Side-chain swaps in a minibinder against protein archease

The surface of archease covered by the binder consisted of a helical face bearing aromatic and charged side chains, together with neighbouring strands and loops. The binder, a 68-residue helical protein, lay against it with helices 1 and 3. All structures were predicted, and every binding outcome was computed from them rather than measured.

Target sequence: MIKMEGEGYSFEEHTSDVIIVARGKTLERAFEYIAKGLMEIMTNPSQIDIKEKKELKVNGFDLENLLYRWVEEFLYLFDAEGFLAREIKVEKIEKLNEEYLVNGVAYGERYNERKHESRTHVKAPTYSQINVTRESDLWKLKITVDI

Starting binder: MSKIEVVKRFAAKEYAETVPELADEELLEEFERRLERALEGIERGDFRPYYELQQFAYLARRARRLAQ

At the start, binder helix 1 ran past target F61, D62 and E99, while helix 3 extended from target F61 and Y127 toward A124 and D79. Each variant was compared with the template, meaning the best design up to that point.

1. When V7E+L59F was applied, predicted binding went down. Binder V7 in helix 1 had rested against target F61, and binder L59 in helix 3 against target A124. The variant could not be placed reliably on the target. A charge beside the F61 ring or extra bulk beside A124 may have been unfavourable, but the swaps were not tested separately.

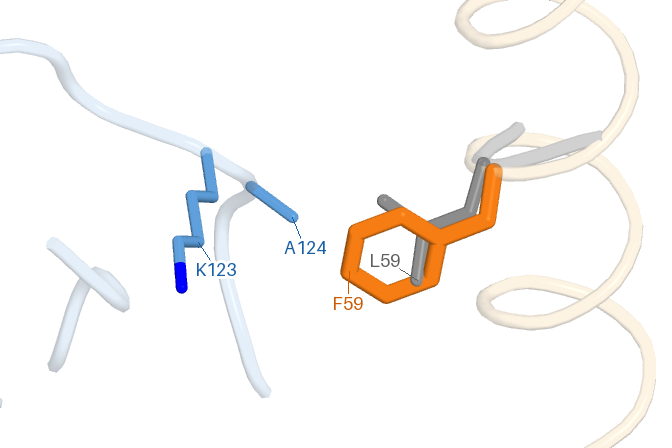
L59F near target K123 and A124, with the old side chain in gray, the new one in orange and target residues in blue. Dashes in these pictures mark polar contacts in a single prediction; the text follows the consensus of the predictions, so the two can differ.

2. K3Q+Y58R lowered predicted affinity sharply. Binder K3 in helix 1 had touched target F61 and formed a salt bridge with D62, while binder Y58 in helix 3 had lain against target E72 and A124. No dependable binding arrangement emerged. The swaps removed a charge pair and an aromatic ring at once, so neither could be blamed alone.

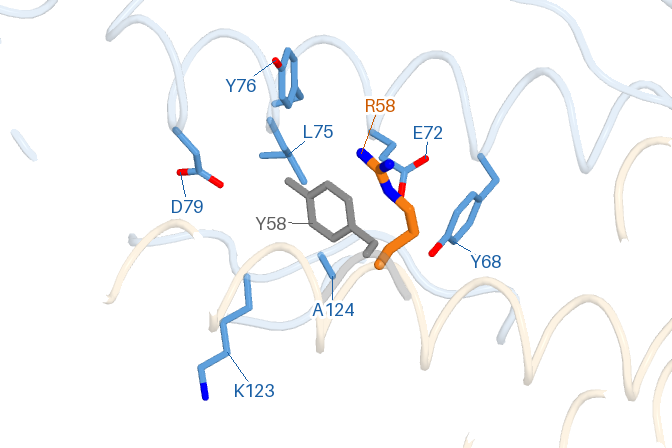
Y58R among target Y68, E72, L75, Y76 and A124.

3. Edited by Y58F, the binder was predicted to bind more strongly. The ring kept its contacts with target E72 and A124 and also reached L75, suggesting that this partly nonpolar site suited a ring without a hydroxyl. Elsewhere, binder F10 met target R69, and binder R62 gained hydrogen bonds to the backbone of target V122 and K123. This variant became the template.

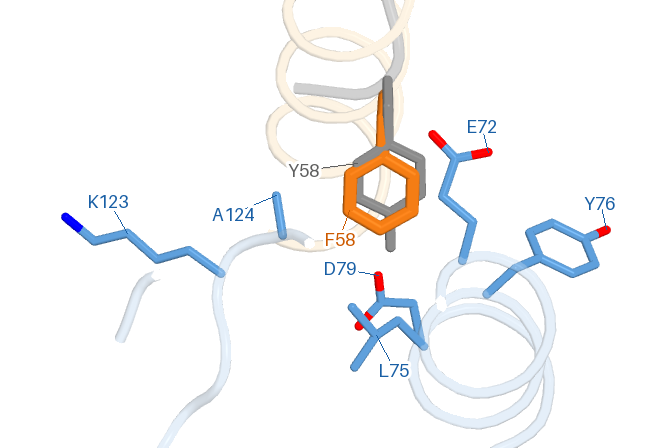
Y58F beside target E72, L75 and A124.

4. With Y51W, computed binding fell. In helix 3, tryptophan touched target F61 and Y127 just as tyrosine had, although binder Q54 no longer leaned against target Y127. The larger ring may have disturbed its neighbour without finding a new partner.

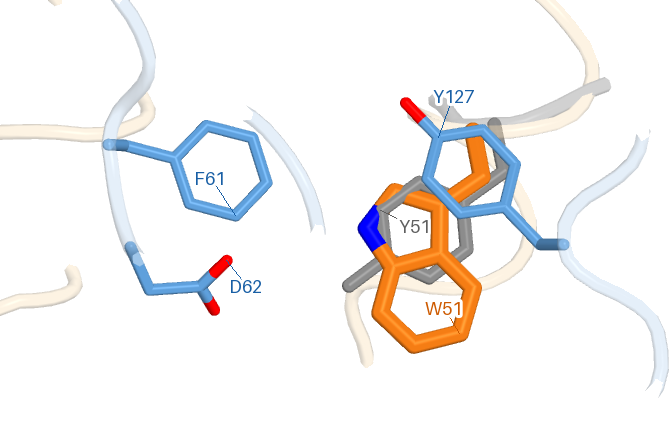
Y51W near target F61, D62 and Y127.

5. The effect of Q54N was to lower modelled affinity. The shorter amide in helix 3 still contacted target Y68 and Y127 and kept the hydrogen bond to Y127. Farther off, binder R9 lost its hydrogen bond to the backbone of target N97. The local contacts did not explain the decline.

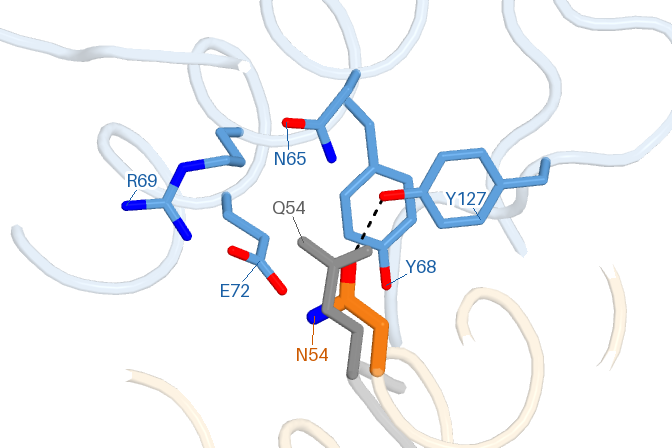
Q54N beside target N65, Y68 and Y127.

6. Carrying Q54E+Q55E, the binder was expected to hold the target more tightly. Binder E54 retained the glutamine's contacts with target Y68 and Y127, adding a hydrogen bond to N65 and a salt bridge with R69. Position 55 exchanged contact with target A124 for Y68, T126 and Y127, and its hydrogen bond moved from the backbone of P125 to that of Y127. Binder F58 also reached target P125, and binder R61 paired with target E72, although binder R9 lost some contact with target E99. This comparison could not divide the credit between the swaps, and both entered the template.

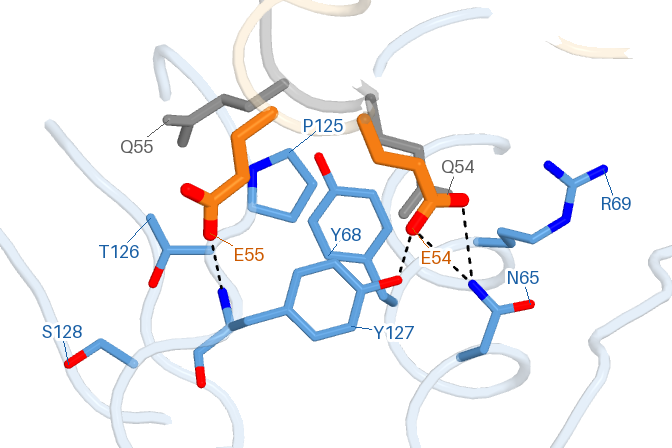
Q54E+Q55E among target N65, Y68, R69, T126 and Y127.

7. Applying F10H reduced predicted binding. Binder F10 in helix 1 had nestled among target N59, G60, F61, R69 and E99. Histidine stayed against N59, G60 and F61 and hydrogen-bonded to E99, but it lost R69, and the salt bridge from binder E54 to target R69 disappeared too. The smaller, more polar ring probably filled this site less well.

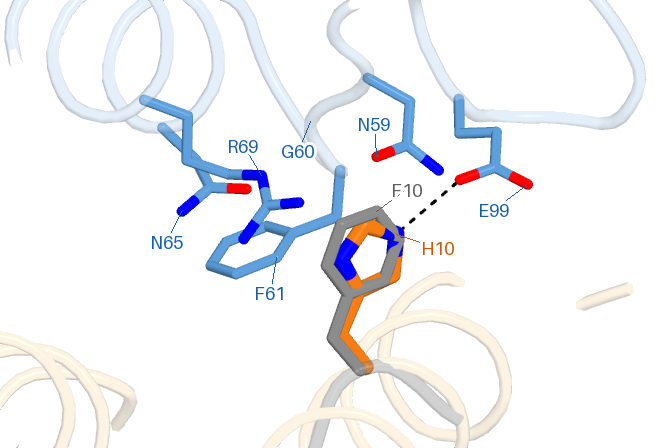
F10H near target N59, G60, F61, R69 and E99.

8. F10P caused a large drop in computed affinity. The model gave no trustworthy placement for this variant. Proline removed the ring that had spanned target F61 and R69 and, lacking a backbone NH, may also have distorted helix 1.

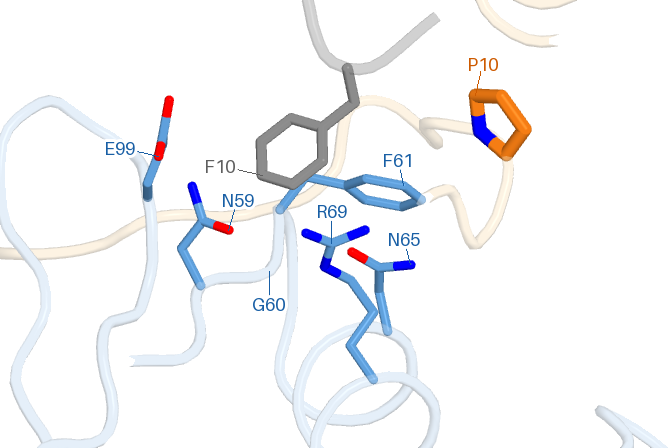
F10P, overlaid on the earlier design's pose, near target G60, F61 and R69.

9. With E54L, the binder was predicted to bind less strongly. Leucine touched only target Y68, giving up the hydrogen bonds to N65 and Y127 and the salt bridge with R69. Binder Y51 took up target N65 and binder F47 reached target F61, but binder V6, F10 and E55 lost contact with target E98, R69 and Y68, respectively. Nonpolar contact apparently could not replace the glutamate's polar network.

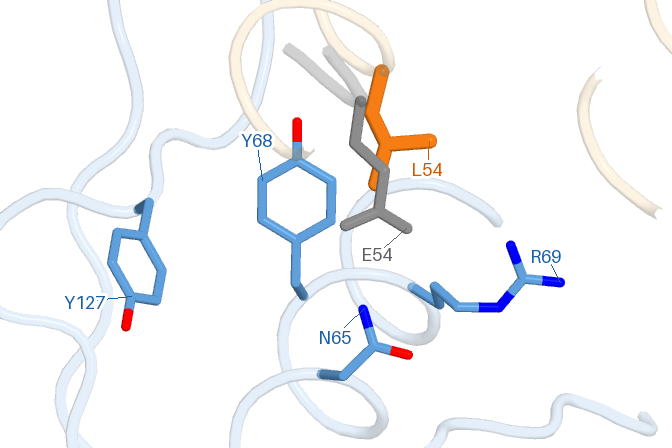
E54L among target N65, Y68, R69 and Y127.

10. When R48Y was introduced, modelled binding went down steeply. Binder R48 in helix 3 had only grazed target Y127, and the tyrosine only brushed S128. Binder K3 also lost its close fit against target F61 and D62. Such marginal contacts at position 48 did little to explain a loss this large.

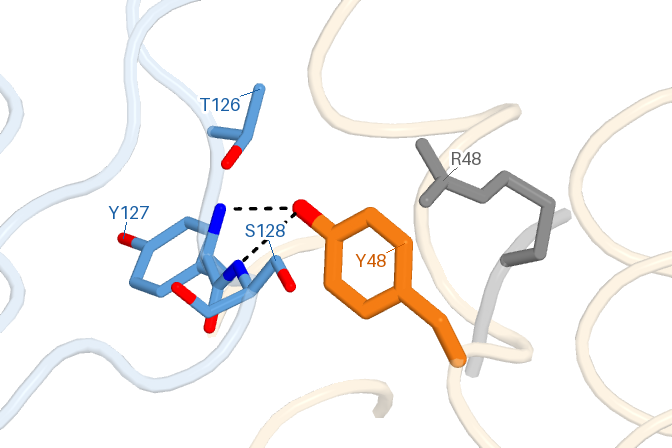
R48Y near target Y127 and S128, with the old binder overlaid on the new pose.

11. E17R raised predicted affinity. Binder E17 in helix 1 had lacked a stable partner, whereas arginine formed a salt bridge with target E72. It also came close to the positive charge of target R69, but the new attraction seemed to outweigh that repulsion. The swap was kept in the template.

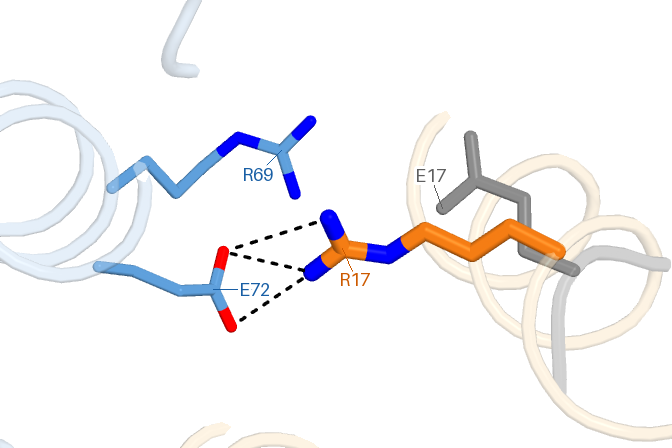
E17R beside target R69 and E72.

12. Edited by E29R, the binder was expected to bind about as strongly as before. Position 29 lay in helix 2, where neither side chain made lasting contact with the target, which probably explained why reversing the charge mattered so little. The swap was not kept.

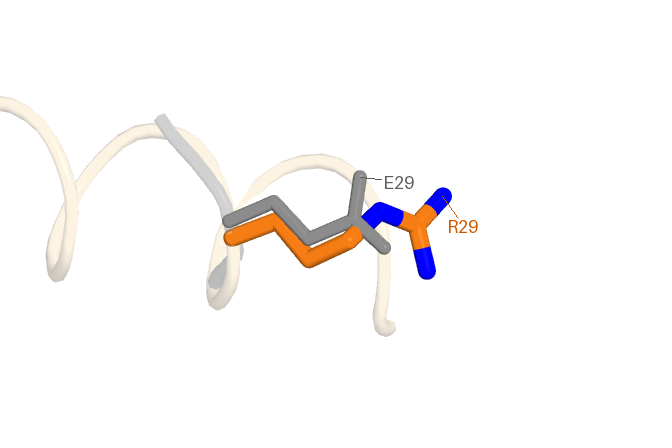
E29R, with no target residue near enough to be drawn.

13. Once K3S+E54R was applied, computed binding fell markedly. Binder S3 lost the lysine's hold on target F61 and D62 and merely skimmed E98. Binder R54 gave up the hydrogen bonds to target N65 and Y127 and lay along Y68, R69 and E72, facing a like charge at R69. It paired with target E72, while binder R17 lost that partner. Binder Y51 moved its hydrogen bond from target D62 to N65. Either swap, or both, could have driven the loss.

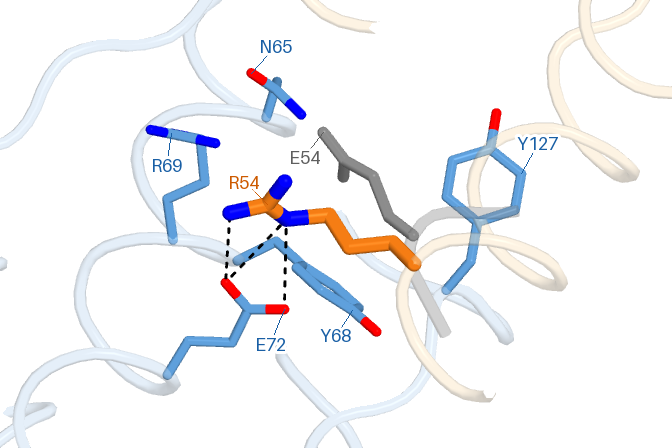
E54R among target N65, Y68, R69, E72 and Y127.

14. The reversion E54Q lowered modelled affinity. Glutamine preserved the hydrogen bonds to target N65 and Y127 and touched Y68, but it could not form the salt bridge with R69. Binder Y51 also lost its hydrogen bond to target D62. Because the two side chains are similar in shape, this single swap suggested that the negative charge at position 54 was useful in itself.

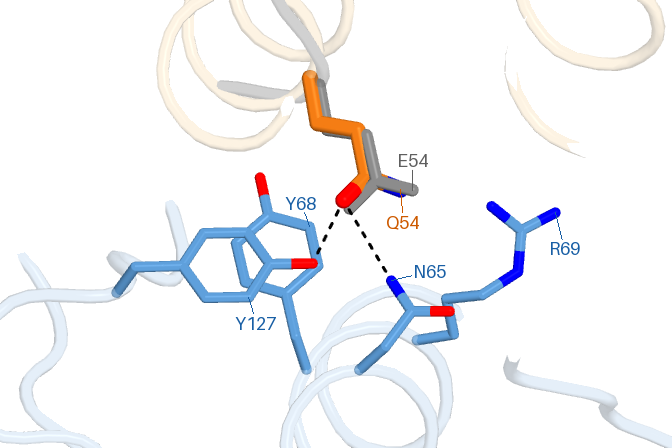
E54Q beside target N65, Y68, R69 and Y127.

15. Bearing L59R, the binder was predicted to bind roughly as well as the template. Arginine kept the leucine's contact with target A124 and added a salt bridge with D146. The cost of drawing charged groups out of water may have offset the new pairing. Leucine was retained.

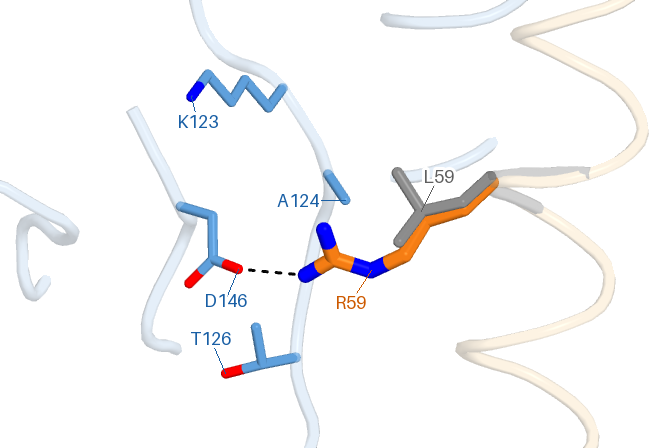
L59R near target A124 and D146.

16. With E55L, predicted binding dropped heavily. Binder E55 had fitted against target Y68, T126 and Y127 and hydrogen-bonded to the Y127 backbone. Leucine made only glancing contact with Y68, A124 and P125, and binder Y51 lost its hydrogen bond to target D62. Both glutamine and glutamate had bonded to this loop's backbone, so the site appeared to need a polar side chain.

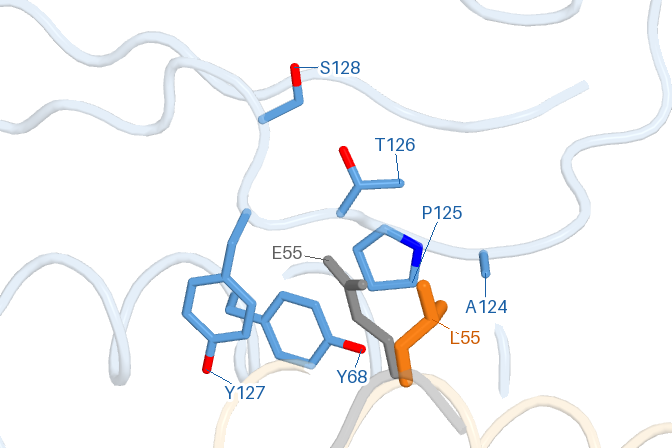
E55L near target Y68, A124, P125, T126 and Y127.

The best design overall was variant 11, which carried E17R+Q54E+Q55E+Y58F. It was predicted to bind far better than the starting binder, with a confidently modelled interface.

Final binder: MSKIEVVKRFAAKEYARTVPELADEELLEEFERRLERALEGIERGDFRPYYELEEFAFLARRARRLAQ

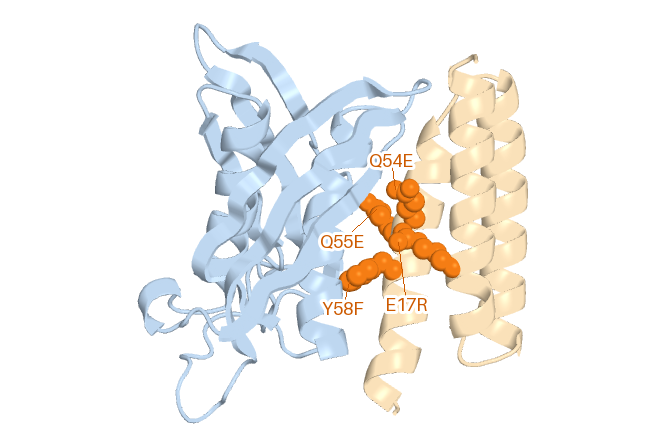
The final complex, with the target in pale blue, the binder in pale orange and the side chains that differ from the start as orange spheres.

For this target, the predictions favoured aromatic contacts surrounded by matched polar groups. The preferred binder rings were phenylalanine at 10 against target F61 and R69, tyrosine at 51 against target F61 and Y127, and phenylalanine at 58 against target L75 and A124. Glutamate was favoured at 54 for target N65, R69 and Y127, a hydrogen-bonding side chain such as glutamate at 55 for the target Y127 backbone, and arginine at 17 for target E72.

The modelled interface also included salt bridges from binder K3 to target D62, binder R9 and K13 to target E99, binder E14 to target R69, binder R61 to target E72, and binder R62 and R65 to target D79, although none was tested on its own. Positions 29 and 59 tolerated arginine without predicted gain. The predictions argued against histidine or proline at 10, tyrosine at 48, tryptophan at 51, an uncharged residue at 54 and leucine at 55. Glutamate at 7, phenylalanine at 59, arginine at 54 or 58, and the replacement of binder K3 were disfavoured only as parts of double swaps.